# Reading mutations in a minibinder against a glyoxalase-like domain-containing protein

The starting design is a 93-residue minibinder that lays its strands against a strand of the target, a glyoxalase-like domain-containing protein. All structures and binding effects here are computed, not measured in a laboratory.

Target sequence, possibly one domain of the protein: METVEFILYVSEQVRSTKFYGKLLDLTPTLNVPGMTEFHLSKTVKLGLMPESGISNIICPAMPHPKIANGIPRCELYLKVTNPADYLECGIQSGGKNISELQARDWGDIVGYIADPDGHIIAFAKTTINSKL

Starting binder: GEIITIEAKLKITRYKNAYVDMFVAQAYVILKDGDANDFDVDVKEIDGEEVKNYPYQANKKGKKLEVSYWIEDISKAKEGEEVTLVITLTKKQ

At the centre, binder M22, V24, Q26 and W70 cover target L30, V32 and P33, while binder S68 hydrogen-bonds to the backbone of target N31. To one side, binder Y15 hydrogen-bonds to target E37, and binder Y19 rests against target M49 and a helix. To the other, binder K61 forms a salt bridge with target D25.

Each mutant is made from the baseline, the best binder so far.

## A18M and V20T

What's the verdict on A18M with V20T?

Prediction: Unfavourable, with weaker binding. Binder loop residues A18 and V20 lie against target I57 and G34, respectively, and the mutant cannot be placed reliably. Methionine may be too bulky, or threonine too polar. The starting design remains the baseline.

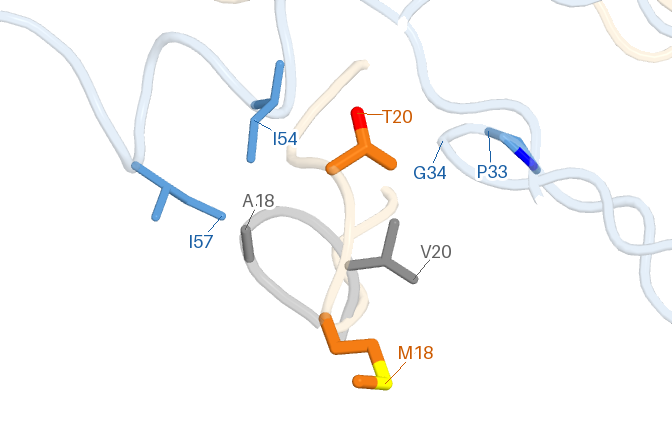
A18M and V20T near target G34 and I57, with old side chains gray, new ones orange and target residues blue. Dashes in these pictures mark polar contacts in a single prediction; some don't hold up in repeat predictions, and the text doesn't count them.

## A18G, Y28F and E66Q

Would you rate A18G, Y28F and E66Q as positive, negative or null for affinity?

Prediction: Positive, most likely. Binder F28 settles against target T29, where Y28 had no steady partner. Binder Q66 keeps target T27 and adds P28, while binder G18 only grazes target I57. Shedding a hydroxyl and a charge may ease close packing, though no mutation can be credited alone. All three enter the baseline.

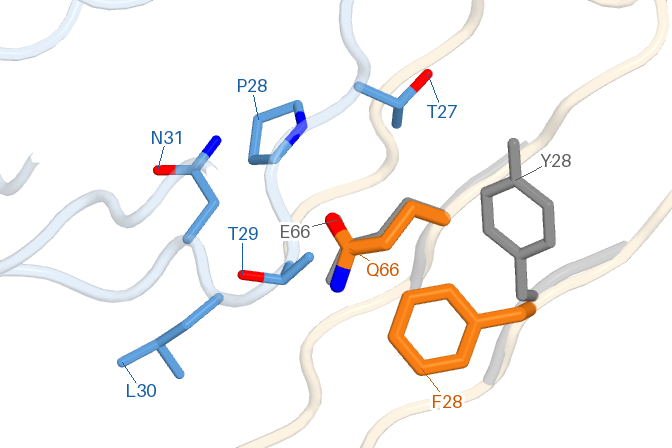
E66Q and Y28F beside target T27, P28 and T29.

## Y19L, N59R and K61E

How do Y19L, N59R and K61E look for binding?

Prediction: Very poor; binding deteriorates sharply. In the baseline, binder Y19 spans target G34, M49, P50 and G53, binder N59 hydrogen-bonds to target N31, and binder K61 pairs with target D25. No trustworthy complex emerges for the mutant; the lost ring and reversed charge are both plausible causes.

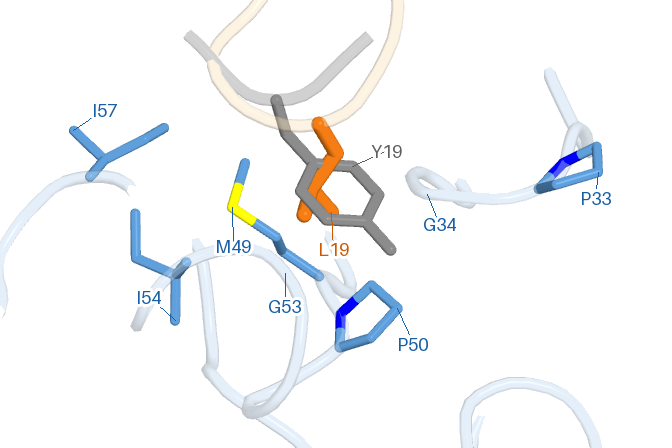
Y19L, overlaid on the baseline pose, near target G34, M49, P50 and G53.

## Y15K and K61E

What's the verdict on Y15K with K61E?

Prediction: Unfavourable, with much weaker binding. Binder Y15 lies against target L30 and M35 and hydrogen-bonds to E37. Lysine could pair with that acid but lacks the ring's flat surface, and binder E61 would probably repel target D25. The mutant's position is too uncertain to check either idea.

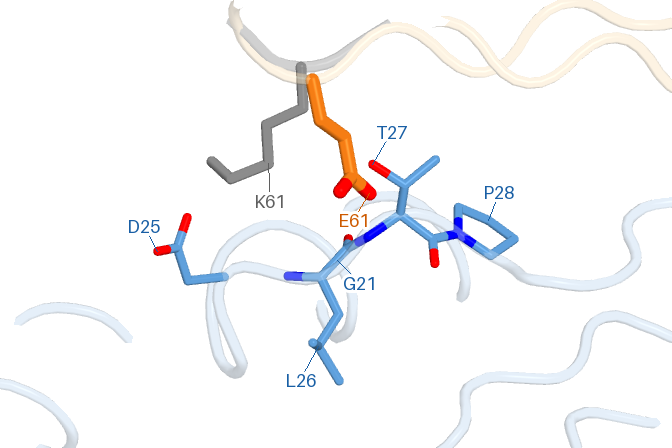
K61E, overlaid on the baseline pose, near target D25 and L26.

## Q26F, F28N and S68H

Are Q26F, F28N and S68H positive, negative or null for affinity?

Prediction: Strongly negative, most likely. Binder Q26 and S68 hydrogen-bond to the target backbone at T29 and N31, and binder F28 leans on T29. The mutant finds no convincing fit. Phenylalanine cannot replace glutamine's hydrogen bond, and histidine may crowd a space that suits serine.

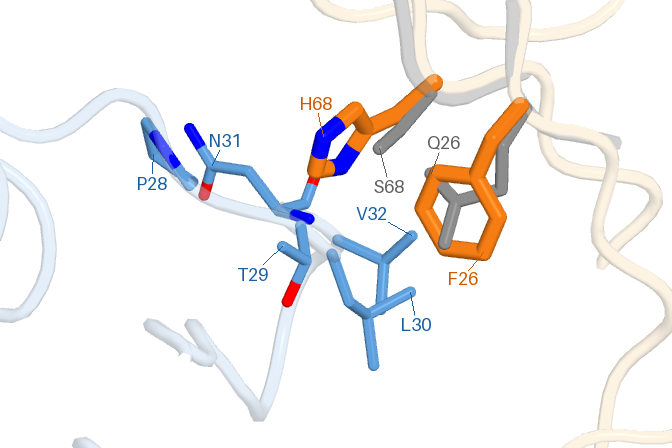
S68H and Q26F, overlaid on the baseline pose, along target T29, L30 and N31.

## F28Y, I30T and Q66E

How do F28Y, I30T and Q66E look for binding?

Prediction: Poor; binding falls steeply. Two mutations restore starting residues opposite target T27, P28 and T29, and the binding mode becomes uncertain. Binder I30 has no steady target contact, so any effect of threonine may come through the binder's own fold.

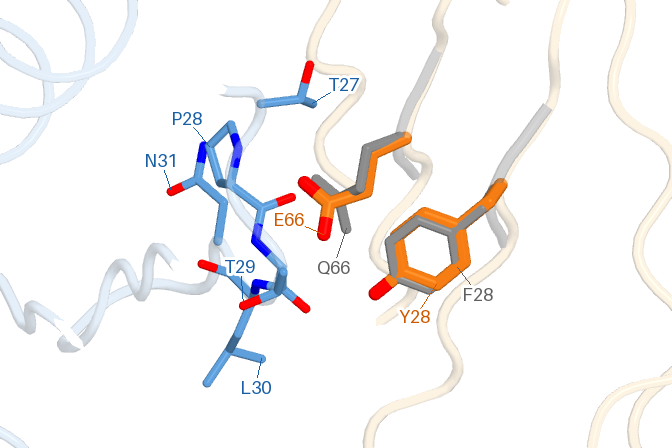
Q66E and F28Y, overlaid on the baseline pose, beside target T27, P28 and T29.

## Q26F and K64I

What's the verdict on Q26F with K64I?

Prediction: Unfavourable, with far weaker binding. Again the mutant has no reliable placement. Binder K64 only brushes target T27, whereas binder Q26 touches target L30 and bonds to the T29 backbone. Suspicion therefore falls on Q26F, although it is not tested alone.

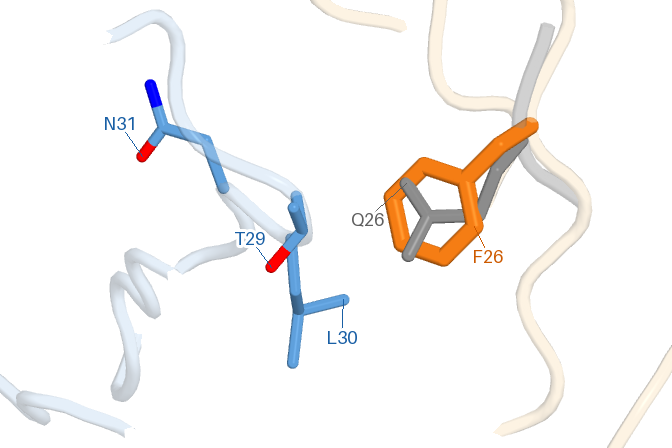
Q26F, overlaid on the baseline pose, near target T29, L30 and N31.

## P55R and Q57F

Would you rate P55R with Q57F as positive, negative or null for affinity?

Prediction: Strongly positive, most likely. Binder P55 had no steady partner, but R55 reaches target N31 and P33 and hydrogen-bonds to the V32 backbone. Binder Q57 touched target N31; F57 instead nestles among target P28 and helix residues T17, K18, G21 and K22.

Glycine leaves room for a ring, and lysine stems offer nonpolar surface, which may explain the fit. Binder N37 and the A58 backbone also gain hydrogen bonds to target K22, although binder Q26 and N59 lose theirs to target T29 and N31. Both mutations join the baseline and share the credit.

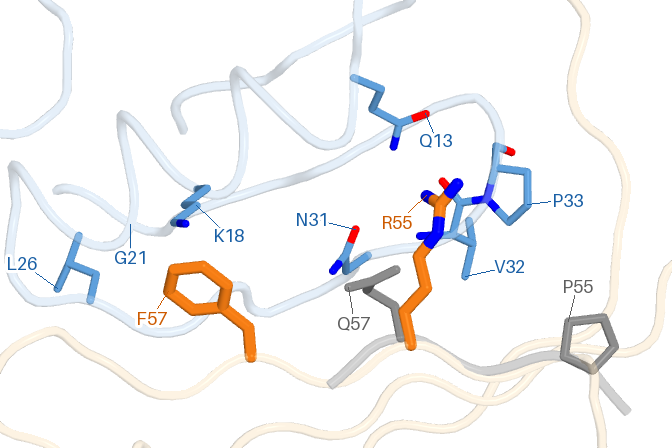
Q57F and P55R near target K18, G21, N31, V32 and P33, with the old binder overlaid on the new pose.

## Y19K, R55Q and K61E

How do Y19K, R55Q and K61E look for binding?

Prediction: Poor; binding deteriorates. Binder K19 touches target N56 and I57, giving up tyrosine's hold on G34, M49 and G53. Binder Q55 lacks the bond to the target V32 backbone, and binder E61 replaces the salt bridge to target D25 with a like-charge pairing. Each could contribute.

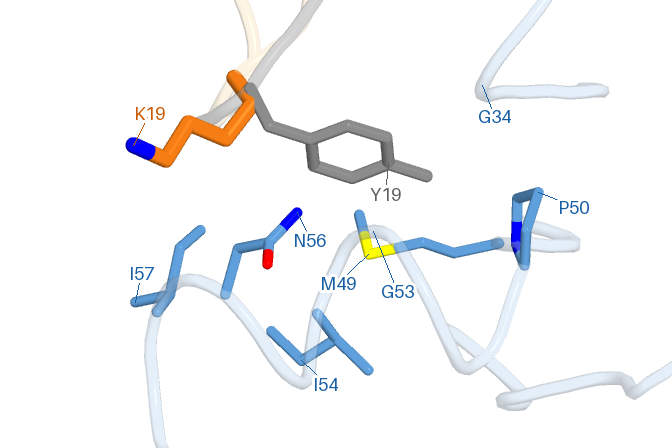
Y19K near target G34, M49, N56 and I57.

## M22L, R55D and N59D

What's the verdict on M22L, R55D and N59D?

Prediction: Unfavourable, with weaker binding. Binder L22 still covers target V32, so the aspartates look more responsible. Binder D55 merely skims target V14 and N31, losing arginine's backbone bond. Binder D59 sets a negative charge beside target D25, where asparagine made a hydrogen bond.

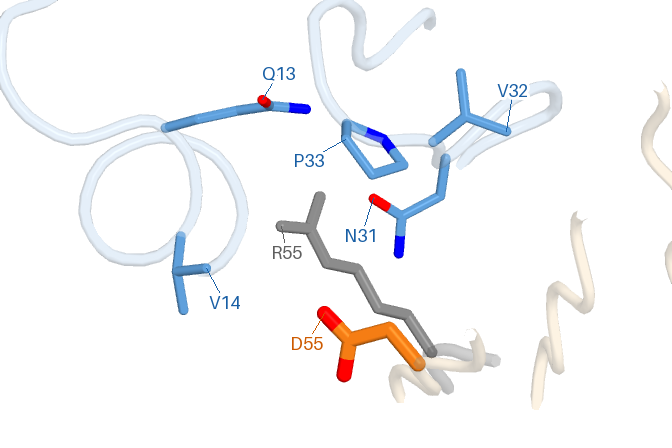
R55D near target V14, N31, V32 and P33.

## A58V, N59Q and Q66L

Are A58V, N59Q and Q66L positive, negative or null for affinity?

Prediction: Very negative, most likely. In the baseline, the binder's A58 backbone bonds to target K22, binder N59 bonds to target D25, and binder Q66 rests on target T27 and P28. Extra bulk or a lost amide may disturb this arrangement, but the mutant yields no dependable complex to inspect.

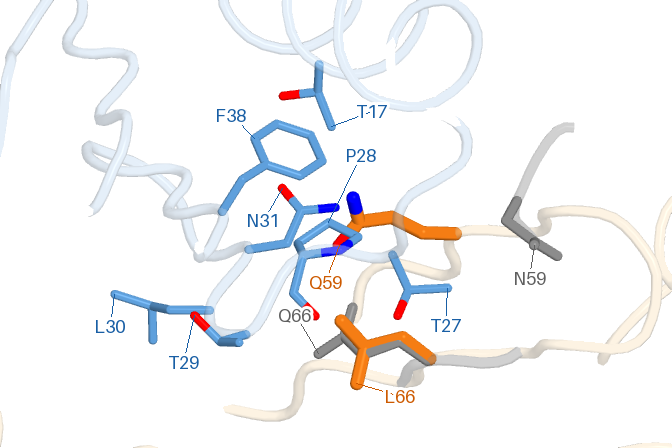
N59Q and Q66L, overlaid on the baseline pose, near target T27, P28 and N31.

## Q26T, K61H and Q66K

How do Q26T, K61H and Q66K look for binding?

Prediction: Poor; binding deteriorates greatly. The mutant's placement is uncertain. Threonine may fall short of target T29 and L30, mostly neutral histidine is a weak substitute in the salt bridge to target D25, and lysine brings a charge to the contact with target T27 and P28.

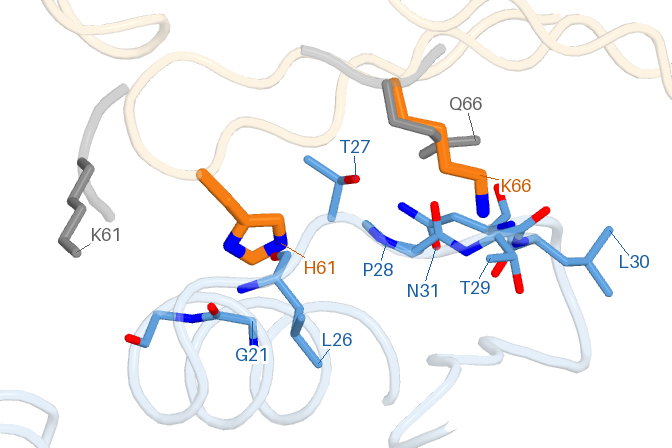
Q66K and K61H, overlaid on the baseline pose, near target L26, T27 and P28.

## N17L, N59H and S68N

What's the verdict on N17L, N59H and S68N?

Prediction: Unfavourable, with much weaker binding. Binder position 17 makes only glancing contacts before and after, and binder H59 keeps a hydrogen bond to target D25. Binder N68 still touches target N31 but loses the backbone bond, suggesting that serine's short reach matters there.

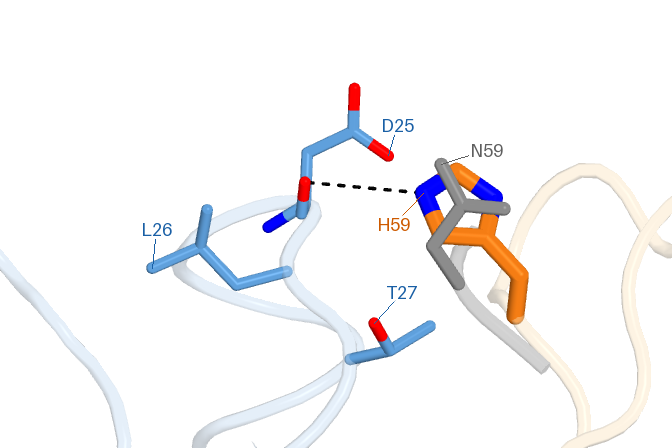
N59H beside target D25, L26 and T27.

## Q26K, K61Y and L65S

Would you rate Q26K, K61Y and L65S as positive, negative or null for affinity?

Prediction: Strongly negative, most likely. Binder Y61 hardly reaches target D25 and cannot form the salt bridge. Binder K26 bonds to the target T29 backbone but gives up packing against T29 and L30. Binder L65 only grazed target T27, so serine may act mainly on the binder's fold.

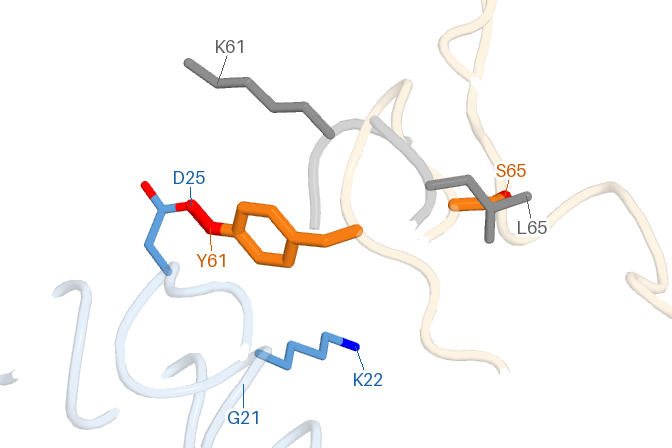
K61Y and L65S with target G21, K22 and D25, the old binder overlaid on the new pose.

## N59A and Q66I

How does N59A with Q66I look for binding?

Prediction: Poor; binding drops sharply. Binder A59 loses the hydrogen bond to target D25, and position 66 moves from target T27 and P28 to T29. The whole binder shifts, and its Y15 leaves target L30 and E37. The original amides may help hold the partners in register.

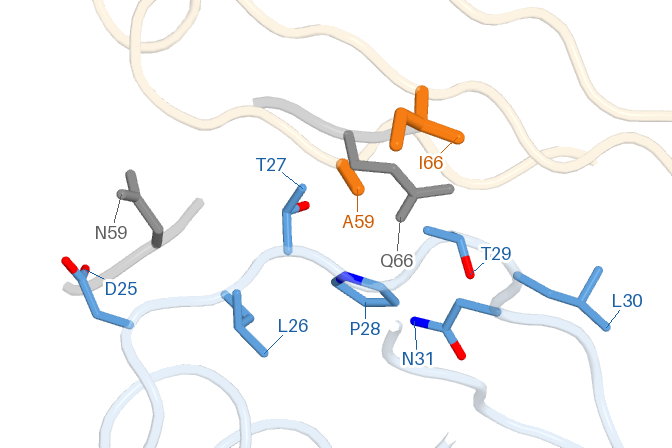
Q66I and N59A near target D25, T27, P28 and T29.

## N37P and K60P

What's the verdict on N37P with K60P?

Prediction: Unfavourable, with far weaker binding. Binder K60 touches target K22, D25 and C89 and bonds to D25 through its backbone; proline keeps only K22. Binder P37 loses asparagine's bond to target K22. Proline has no backbone NH and restricts loop shape, which may explain the damage.

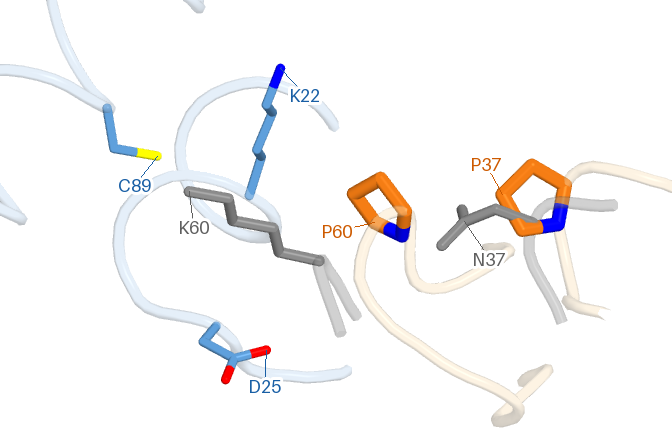
K60P and N37P near target K22, D25 and C89.

## K9E, Y19I and Q66E

Are K9E, Y19I and Q66E positive, negative or null for affinity?

Prediction: Very negative, most likely. Binder I19 keeps target M49, G53 and I57 but loses G34 and the bond to its backbone. Binder E66 retains glutamine's contacts, and position 9 still has no steady partner. Binder R55 also loses its bond to target V32, a distant change the local contacts don't explain.

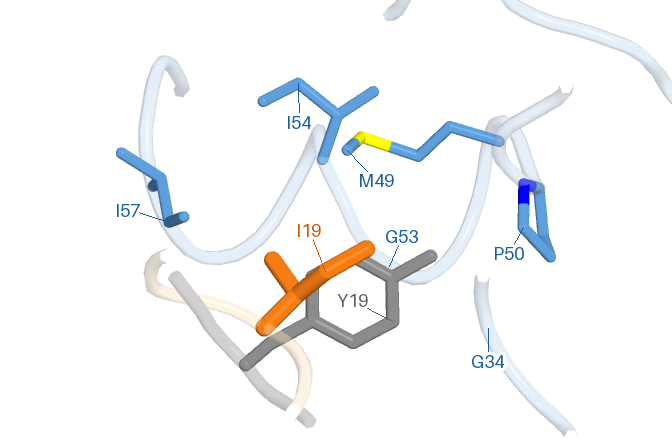
Y19I among target G34, M49, G53 and I57.

## M22Q, F57V and K64E

How do M22Q, F57V and K64E look for binding?

Prediction: Poor; binding weakens. Binder V57 keeps target T17, K18 and P28 but no longer reaches G21 or K22. Binder Q22 and E64 gain hydrogen bonds to the target's P33 backbone and T27, respectively. These apparently fail to offset the missing ring and binder Y15's loss of target M35 and E37.

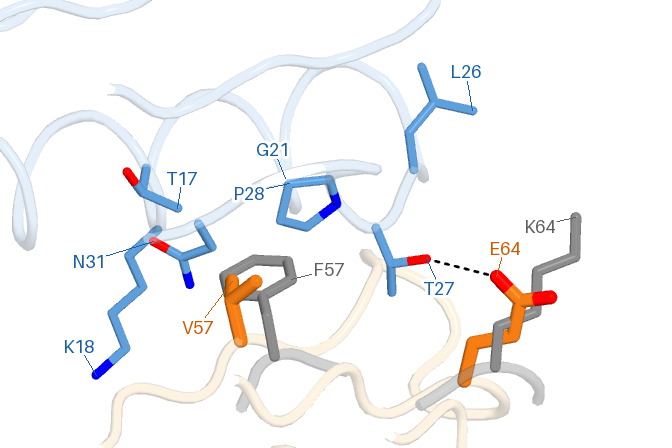
F57V and K64E near target T17, K18, G21, T27 and P28.

## N17L and N37K

What's the verdict on N17L with N37K?

Prediction: Neutral. Binding is about unchanged. Binder L17, like N17, only brushes the target. Binder positions 37, 57 and 58 lose their interactions with target K22, and binder N59 loses its bond to target D25, suggesting these are dispensable or compensated here. Neither mutation is carried forward.

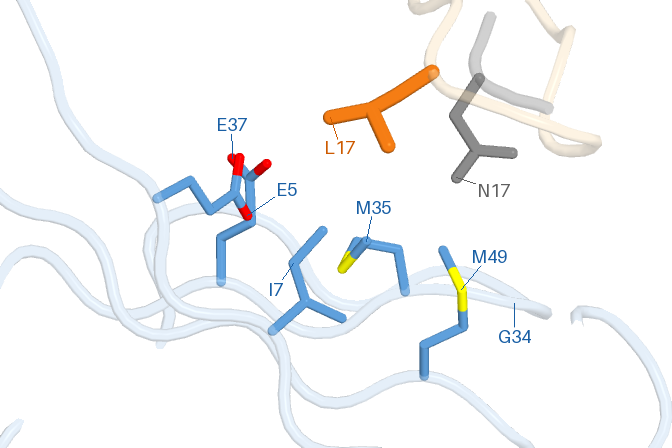
N17L near target E5, I7, M35, E37 and M49.

## What this target wants from a binder

The best design carries A18G, Y28F, P55R, Q57F and E66Q. It is predicted to bind far better than the start, with a confidently modelled interface.

Final binder: GEIITIEAKLKITRYKNGYVDMFVAQAFVILKDGDANDFDVDVKEIDGEEVKNYRYFANKKGKKLQVSYWIEDISKAKEGEEVTLVITLTKKQ

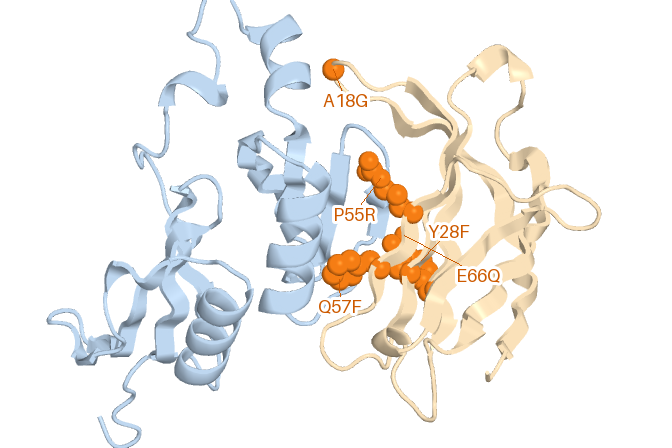
The final complex, with the target pale blue, the binder pale orange and side chains that differ from the start as orange spheres.

Along the target's T27–P33 stretch, the predictions favor nonpolar cover from binder M22, V24, F28 and W70, neutral glutamines at 26 and 66, and side chains that hydrogen-bond to the target backbone: a long arginine at 55 and a small serine at 68.

On the flanks they favor aromatic rings. Binder F57 lies over the target helix around G21, while binder Y15 and Y19 combine packing with hydrogen bonds to target E37 and the G34 backbone. Around target D25, they favor the binder's N59–K60–K61 loop, with its backbone hydrogen bonds and salt bridge.

The predictions argue against acids at binder 59 or 61, proline at 60, non-aromatic replacements at 15, 19 or 57, shorter side chains at 55, and bulkier ones at 26 or 68. Every mutant combines mutations, so each single-position preference remains an inference.